A tryptophan on a loop of translation initiation factor 1A, from Thermoprotei, marks the site addressed by this 64-residue minibinder. A phenylalanine shares the loop, and a tyrosine and several charged residues lie on nearby strands.

Target sequence: MGKKRKGEEEARELVLPTEEGQVICVVTEMIGANYVKVLCMDGRERKARIPGRMRRRVWINPKDVVLLGIWEFDNSKGDVLYKYSREERKKLIEMGYLDPSLLEFEGVT

Starting binder: SLRRELATMEELIKNSPLFRRVAERNPNDEEGFLEVVRDYDRKHGGLSQEDIEDIAKGFILYLN

Predicted complex (target, then binder):
């Protein structure tokens, strides 16, 4: 008997902050085309560069949730590694990896 | 890891005389930092044009 429809094939693995120096953050402000300000789950505000491969594939806006790689030698800076979809954001909240209060800022409204 | 290797390379470049000259003259000089990274790449190789651009963007972020 063949396997039923591919529900499992649509359940892709959620990218999680499993490596040292990774943290989940919310974008609070765009700084030109190449940089963002973020507020991270560890309570810190950072500036991050958006790598060229990311910029060509996705558009990043305030209130987006991203995985950040914190710089080895400057904890106030990072790289955007991944942008979460709205569905993935919900999963992060349900699992406790994202505090939904980070999405309730007033600075850019 | 790859990000740690990148960070180590970036630290080496930041200690170079060429980096210091560009940073002291104008810490927002994108073309200057592109040339710093190109100079490194001529010695070591292995960087794509996109890598060079990303590293130069990082230097501007580092200084600002």
């Amino acid at each position: 008997m063949g396997k039923k429809r591919k529900g499992e094939e649509e359940a892709r693995e959620l990218v999680l902050p499993t490596e040292e120096g990774q943290v989940i953050c919310v974008v609070t402000e765009m700084i030109g085309a190449n940089y963002v300000k973020v507020l991270c789950m560890d309570g810190r505000e950072r500036k991050a560069r958006i790598p060229g491969r990311m910029r060509r594939r996705v558009w990043i806006n305030p209130k987006d949730v991203v995985l950040l790689g914190i710089w080895e030698f400057d904890n106030s800076k990072g790289d955007v590694l991944y942008k979460y979809s709205r569905e993935e954001r919900k999963k992060l909240i349900e699992m406790g990896y994202l505090d939904p209060s980070l999405l309730e800022f007033e600075g850019v409204t | 890891s790859l990000r740690r290797e990148l960070a180590t390379m970036e630290e080496l470049i930041k200690n170079s005389p060429l980096f210091r000259r560009v940073a002291e003259r104008n810490p927002n000089d994108e073309e200057g930092f592109l040339e710093v990274v190109r100079d490194y790449d001529r010695k070591h190789g292995g960087l794509s044009q996109e890598d060079i651009e990303d590293i130069a963007k990082g230097f501007i972020l580092y200084l600002n």

The binder meets the site with helices 1 and 4. All structures and binding effects here are computed predictions, and none is an experimental finding.

How does Leu61Ala rate as a change to the starting binder? Very harmful, by prediction. Leu61, on helix 4, nestles among the target's Tyr35, Lys47, Ala48, Arg49, Trp71 and Lys77, and its backbone hydrogen-bonds to Lys77. With alanine, no reliable complex is predicted. A methyl group is probably too small to fill the space between these rings and long side chains.

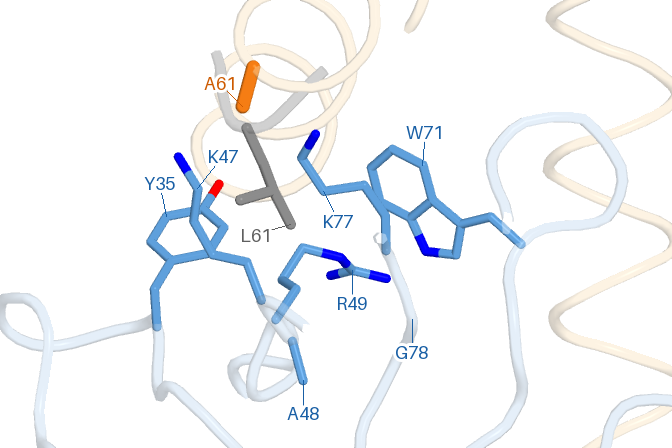
Leu61Ala is shown with the old side chain gray, the new one orange and target residues, including Tyr35, Arg49 and Trp71, blue. In every panel, a dashed line is a polar contact in that particular model; only those that persist from model to model count as bonds in the text.

Will the target be bound less tightly after Ile55Val + Lys57Met + Tyr62Glu? Yes, less tightly, as modelled. On helix 4, Val55 loses a faint contact with target Arg49, Met57 keeps target Asn34 and Tyr35 but lacks lysine's hydrogen bond to the Ile50 backbone, and Glu62 still touches target Trp71. Helix 1 also loses salt bridges to target Glu72 and Arg49. The cost cannot be assigned to any one change.

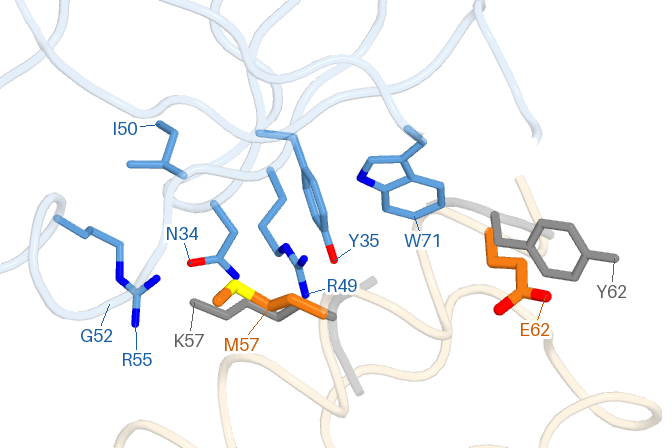
Lys57Met and Tyr62Glu appear with target residues including Asn34, Tyr35, Ile50 and Trp71.

Does the Glu50Phe candidate bind less well than the best design so far, still the starting one? Yes, it is predicted to bind far less well. Glu50, on helix 4, forms a salt bridge with target Arg56 and a hydrogen bond to the backbone of Arg53. A phenyl ring can do neither, which may be why the candidate finds no dependable position on the target.

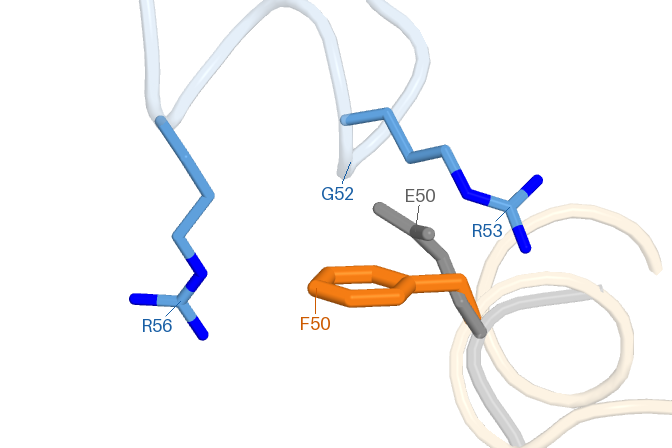
Glu50Phe is shown beside target Gly52, Arg53 and Arg56.

Is Tyr62Val likely to make the binder stickier toward the target? No, it is expected to be much less sticky. Tyr62, on helix 4, rests against target Trp71, and with valine the binding arrangement becomes uncertain. Losing the ring may not be the whole explanation, since the glutamate candidate still docked. Valine's short reach and poor fit in helices could both contribute.

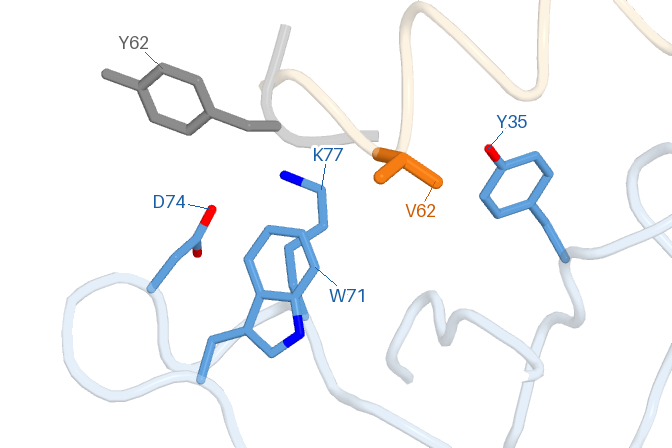
Tyr62Val appears with target Tyr35, Trp71, Asp74 and Lys77.

Does Gly58Leu + Leu61Tyr make this a weaker binder? Yes, a far weaker one in the prediction, with no convincing complex. Gly58, a turn from Leu61 on helix 4, only grazes target Arg49 and Trp71, both of which also line the pocket around Leu61. Enlarging both positions plausibly crowds the helix away from the target, though either change might suffice.

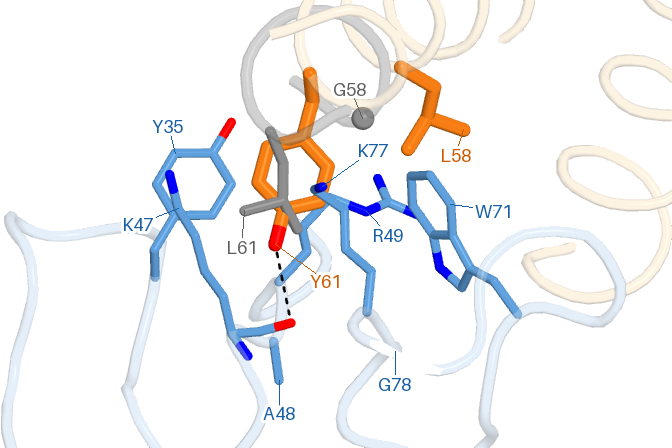
Gly58Leu + Leu61Tyr is shown among target residues including Tyr35, Arg49, Trp71 and Lys77.

Should Arg3Tyr + Glu11Ala + Leu61Phe be a priority when choosing binders to make? No, predicted binding falls steeply. On helix 1, Arg3 lies against target Gly69 and Leu81, and Glu11 against target Phe73. With these replaced along with Leu61, the binder cannot be placed reliably. A rigid ring may fit leucine's pocket badly, but the other changes cloud that inference.

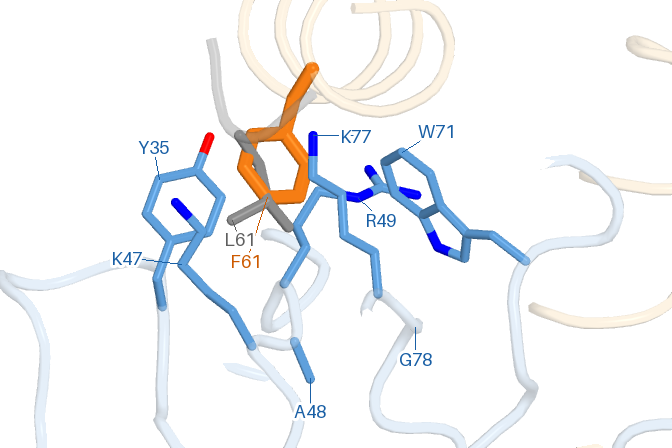
Leu61Phe appears among target residues including Tyr35, Lys47, Arg49 and Trp71.

What rating does Ile55Asp earn for its effect on binding? Strongly harmful, as computed. Ile55, on helix 4, merely brushes target Arg49, so its contacts do not explain why a credible complex disappears. Aspartate might disturb the binder's own packing or its helix, outweighing any attraction to that arginine.

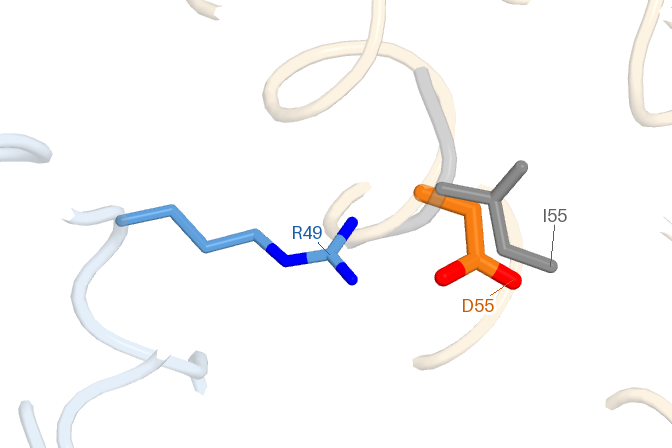
Ile55Asp, laid onto the earlier design's pose, is shown with target Arg49.

Will the binder hold the target less tightly after Arg3Ile + Ala7Met? Yes, far less tightly by prediction, with no settled docking. In helix 1, Arg3 touches target Gly69 and Leu81, and Ala7 touches target Phe73. Isoleucine removes reach and charge, while methionine adds bulk where a methyl group fitted. Either could be responsible.

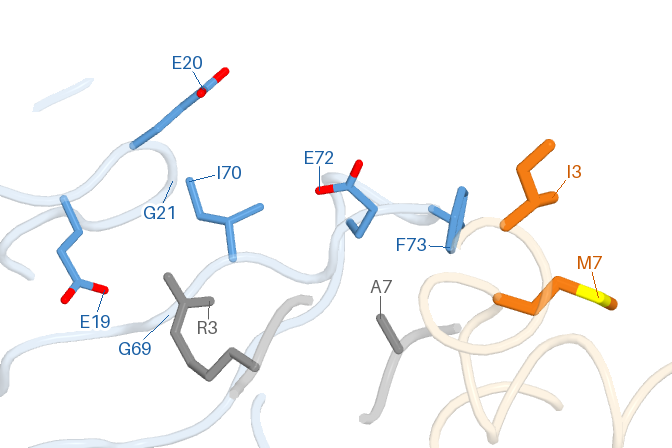
Arg3Ile + Ala7Met is overlaid on the earlier pose, near target residues including Gly69, Glu72 and Phe73.

Does Arg3Ala + Leu61Glu + Tyr62Leu bind less well than the best design so far? Yes, much less well in the modelling, which yields no trustworthy complex. The binder loses the arginine lying on target Gly69 and Leu81 and the ring lying on target Trp71, and a carboxylate replaces the enclosed Leu61. Burying a charge is usually costly, although that effect is not isolated here.

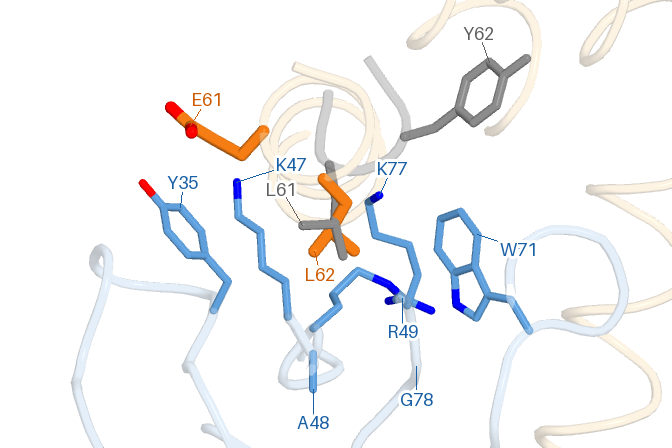
Leu61Glu and Tyr62Leu appear with target residues including Tyr35, Arg49, Trp71 and Lys77.

Is Arg4Leu likely to give a stickier binder? No, a far less sticky one is predicted, and the starting design remains the best so far. Arg4, on helix 1, forms a salt bridge with target Glu72. Leucine cannot pair with that charge, and the binder's placement becomes doubtful. Yet the candidate containing Lys57Met docked without this bridge, so its loss is probably only part of the reason.

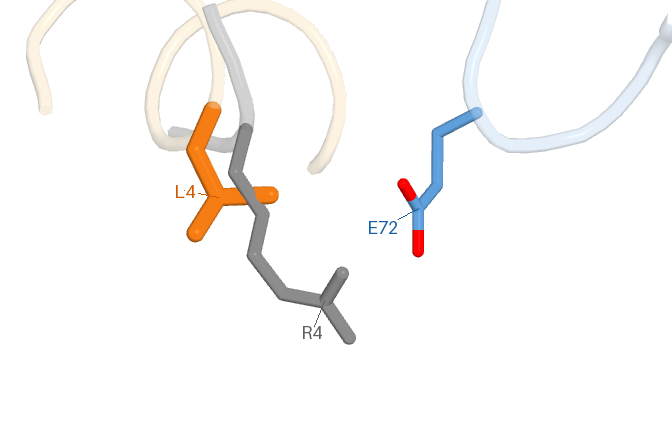
Arg4Leu is laid onto the earlier pose beside target Glu72.

Does Ile13Met make the design a weaker binder? No, a much stronger one by prediction, and the change is carried forward. Ile13, on helix 1, has no lasting contact with the target, whereas Met13 reaches target Phe73. Its flexible, sulfur-containing chain probably suits the aromatic ring.

Contacts also shift along the helix. Binder Leu6 now meets target Trp71 and Phe73, and binder Glu5 takes over from Glu10 in pairing with target Arg49. Binder Ala7 leaves Phe73, and Arg4 gives up its bridge to target Glu72, which appears dispensable in this arrangement.

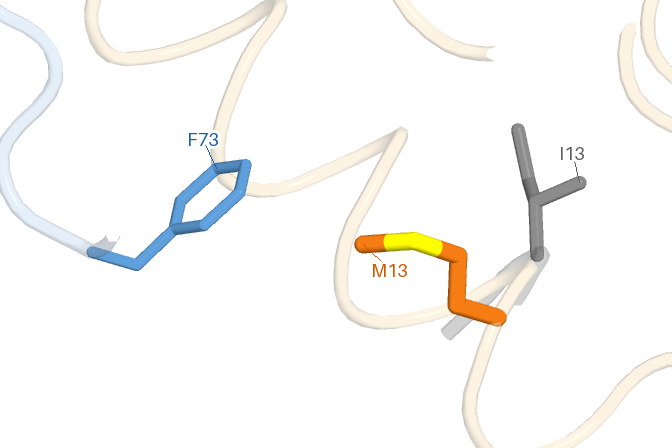
Ile13Met is shown beside target Phe73, with the old binder laid onto the new pose.

Should Lys57Ala, added to the Met13 design, be given priority? There is no particular reason, as predicted binding is about the same, and the change is not kept. On helix 4, alanine loses lysine's hydrogen bond and packing with target Asn34, but still touches target Tyr35 and hydrogen-bonds to it through the binder's backbone. The useful part of this position seems to lie close to the main chain.

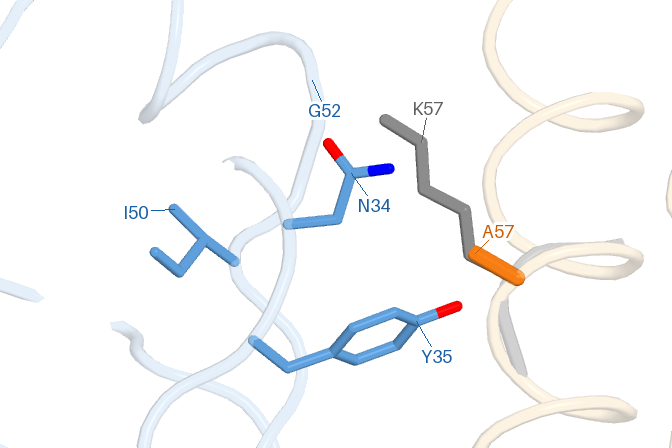
Lys57Ala appears with target Asn34, Tyr35, Ile50 and Gly52.

How does Leu6Asp + Glu53Asn rate as a change to binding? Very harmful, the prediction says, leaving no well-defined complex. Leu6, on helix 1, covers target Trp71 and Phe73, while Glu53, on helix 4, makes no persistent contact. A short, charged aspartate facing aromatic rings is the likelier cause, though the pair is tested only together.

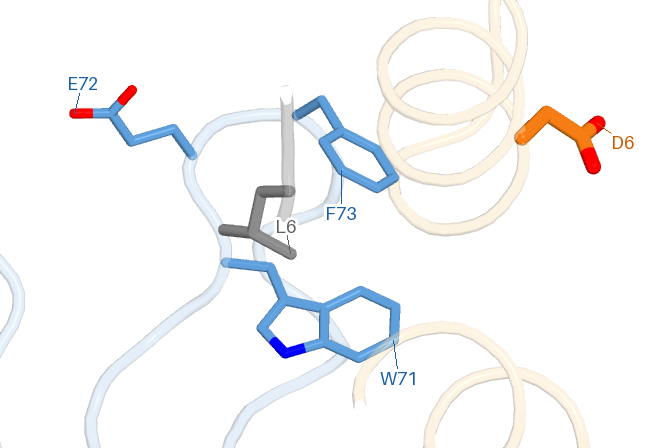
Leu6Asp is overlaid on the earlier pose with target Trp71, Glu72 and Phe73.

Will the target be held less tightly after Met9Glu + Glu10Ser + Glu53Arg? Yes, far less tightly as computed, with no reliable docking. On helix 1, Met9 lies against target Trp71 and Phe73, and Glu10 against Phe73. Charging the first and shortening the second plausibly strips nonpolar cover from these rings. Reversing the charge at binder position 53 could add repulsion from the target's arginines.

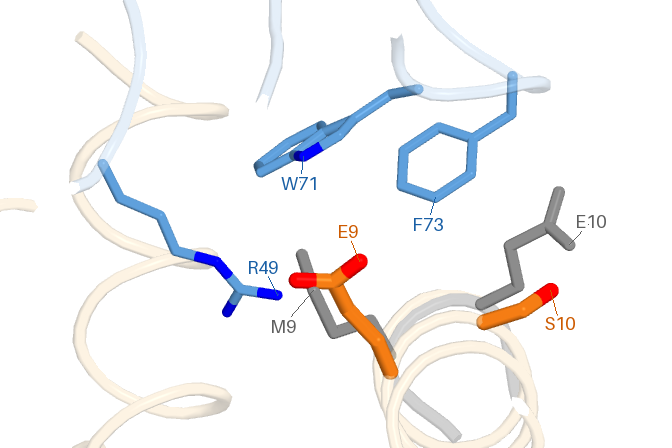
Met9Glu and Glu10Ser are laid onto the earlier pose with target Arg49, Trp71 and Phe73.

Does Gly58Tyr + Tyr62Arg bind less well than the best design so far? Yes, it is expected to bind far less well, and no clear complex emerges. Tyr62 now touches target Trp71, Phe73 and Asp74, while Gly58 skims target Arg49 and Trp71. Both candidates that enlarge Gly58 fare badly, suggesting little room under helix 4, but each also alters another interface residue.

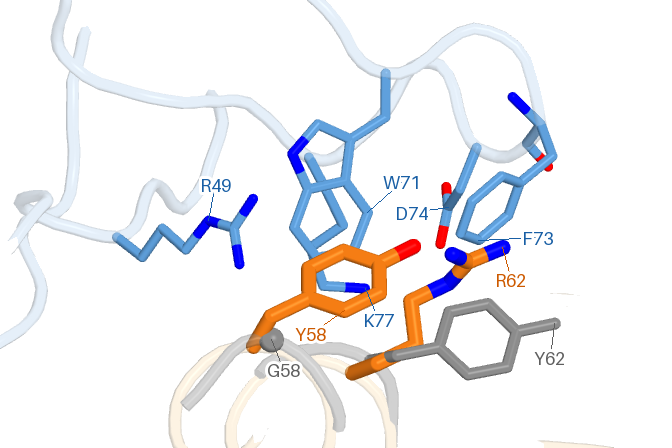
Gly58Tyr + Tyr62Arg is overlaid on the earlier pose near target Arg49, Trp71, Phe73, Asp74 and Lys77.

Is Leu2Phe + Asp54Asn likely to make the binder stickier? No, it is predicted to be less sticky. On helix 1, Leu2 scarcely reaches target Asp79, whereas Phe2 lies against Gly69, Trp71 and Asp79. On helix 4, Asn54 keeps aspartate's contacts with target Arg49, Pro51 and Gly52. The contacts therefore do not explain the decline. Losing a negative charge near the target's arginines, or pressing a ring against its Asp79, might.

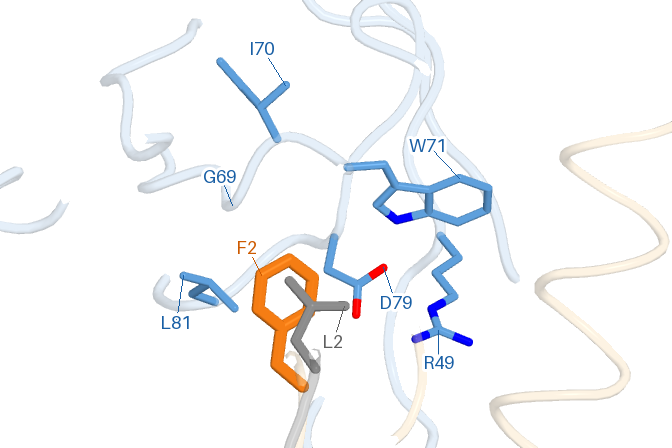
Leu2Phe appears with target residues including Gly69, Trp71 and Asp79.

Does Thr8Ile + Phe59Leu make the Met13 design a weaker binder? No, a stronger one as modelled, and both changes are kept. Neither position 8 on helix 1 nor position 59 on helix 4 steadily touches the target, before or after. Elsewhere, the backbone of binder Asn64 gains a hydrogen bond to target Lys47, and binder Tyr62 loses contact with target Trp71. The benefit may be indirect, arising from how the binder's helices settle together.

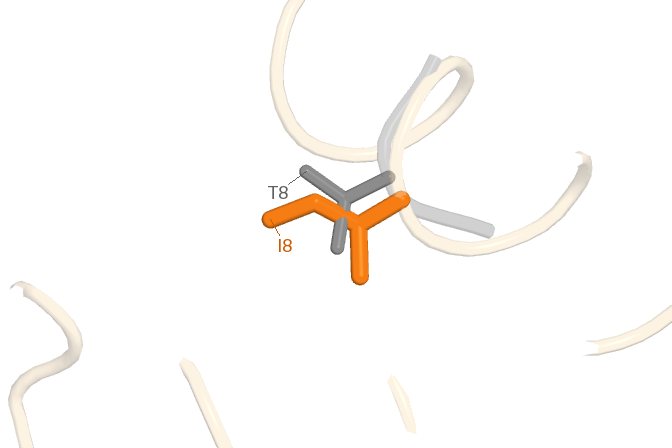
Thr8Ile is shown with no target residue close enough to be drawn.

Should Leu2Met + Glu5His + Lys57Ala be a priority for making? Yes, predicted binding rises, and all three changes are kept. Met2 touches target Gly69 and Asp79, as Leu2 does by this stage. Also on helix 1, Glu5 pairs with target Arg49 but sits near the negative Asp79; His5 hydrogen-bonds to Arg49 and rests against it without that conflict. On helix 4, Ala57 gives up target Asn34 and Ile50, keeps Tyr35, and removes a positive charge near Arg55. Relief of repulsion is a plausible reason, though no change can claim the credit, and Lys57Ala alone was neutral earlier.

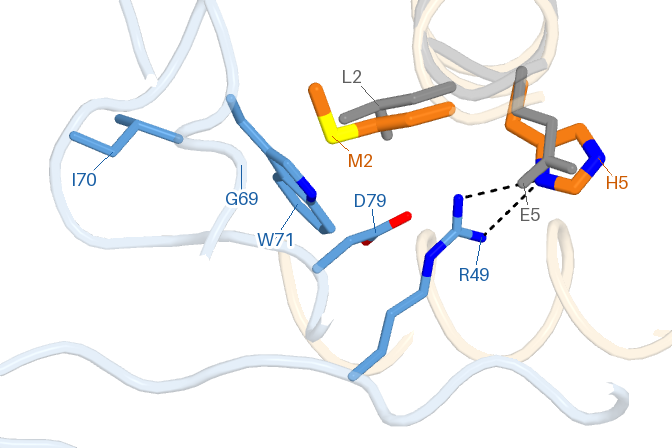
Leu2Met and Glu5His appear with target residues including Arg49, Gly69 and Asp79.

This candidate is the best overall, with a confidently modelled interface and far better predicted binding than the start. It carries Leu2Met + Glu5His + Thr8Ile + Ile13Met + Lys57Ala + Phe59Leu.

Final binder: SMRRHLAIMEELMKNSPLFRRVAERNPNDEEGFLEVVRDYDRKHGGLSQEDIEDIAAGLILYLN

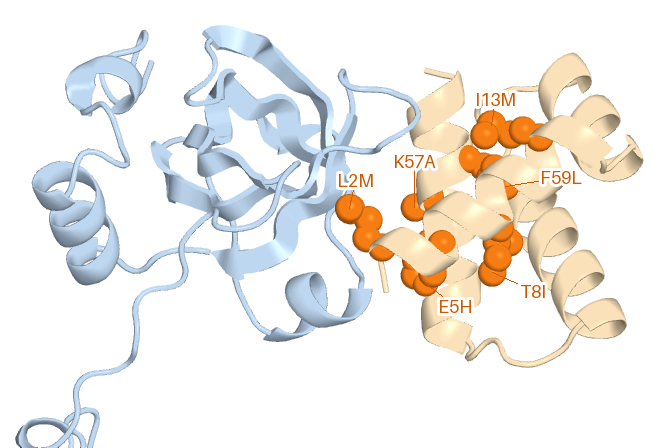
The whole final complex is shown with the target pale blue, the binder pale orange and the side chains that differ from the start as orange spheres.

The predictions favor a binder that covers the target's Trp71 and Phe73 with nonpolar side chains: Leu6 and Met9 against both rings, and Met13 reaching Phe73. On helix 4, they favor leucine at 61 in the pocket lined by target Tyr35, Arg49 and Trp71, tyrosine at 62 against the target's loop, and glutamate at 50 facing target Arg56. On less direct evidence, they favor keeping binder Asp54 and Gly58, placing histidine at 5 beside target Arg49, and using Ile8 with Leu59 away from the interface. Alanine appears sufficient at 57.

The predictions argue against shrinking binder Leu61 and against Glu50Phe, Tyr62Val, Ile55Asp and Arg4Leu, each damaging alone. Candidates with combined changes also caution against acids at 6, 9 or 61, rings at 61 and bulk at 58. Charges seem best placed where they meet an opposite charge on the target with no like charge beside it.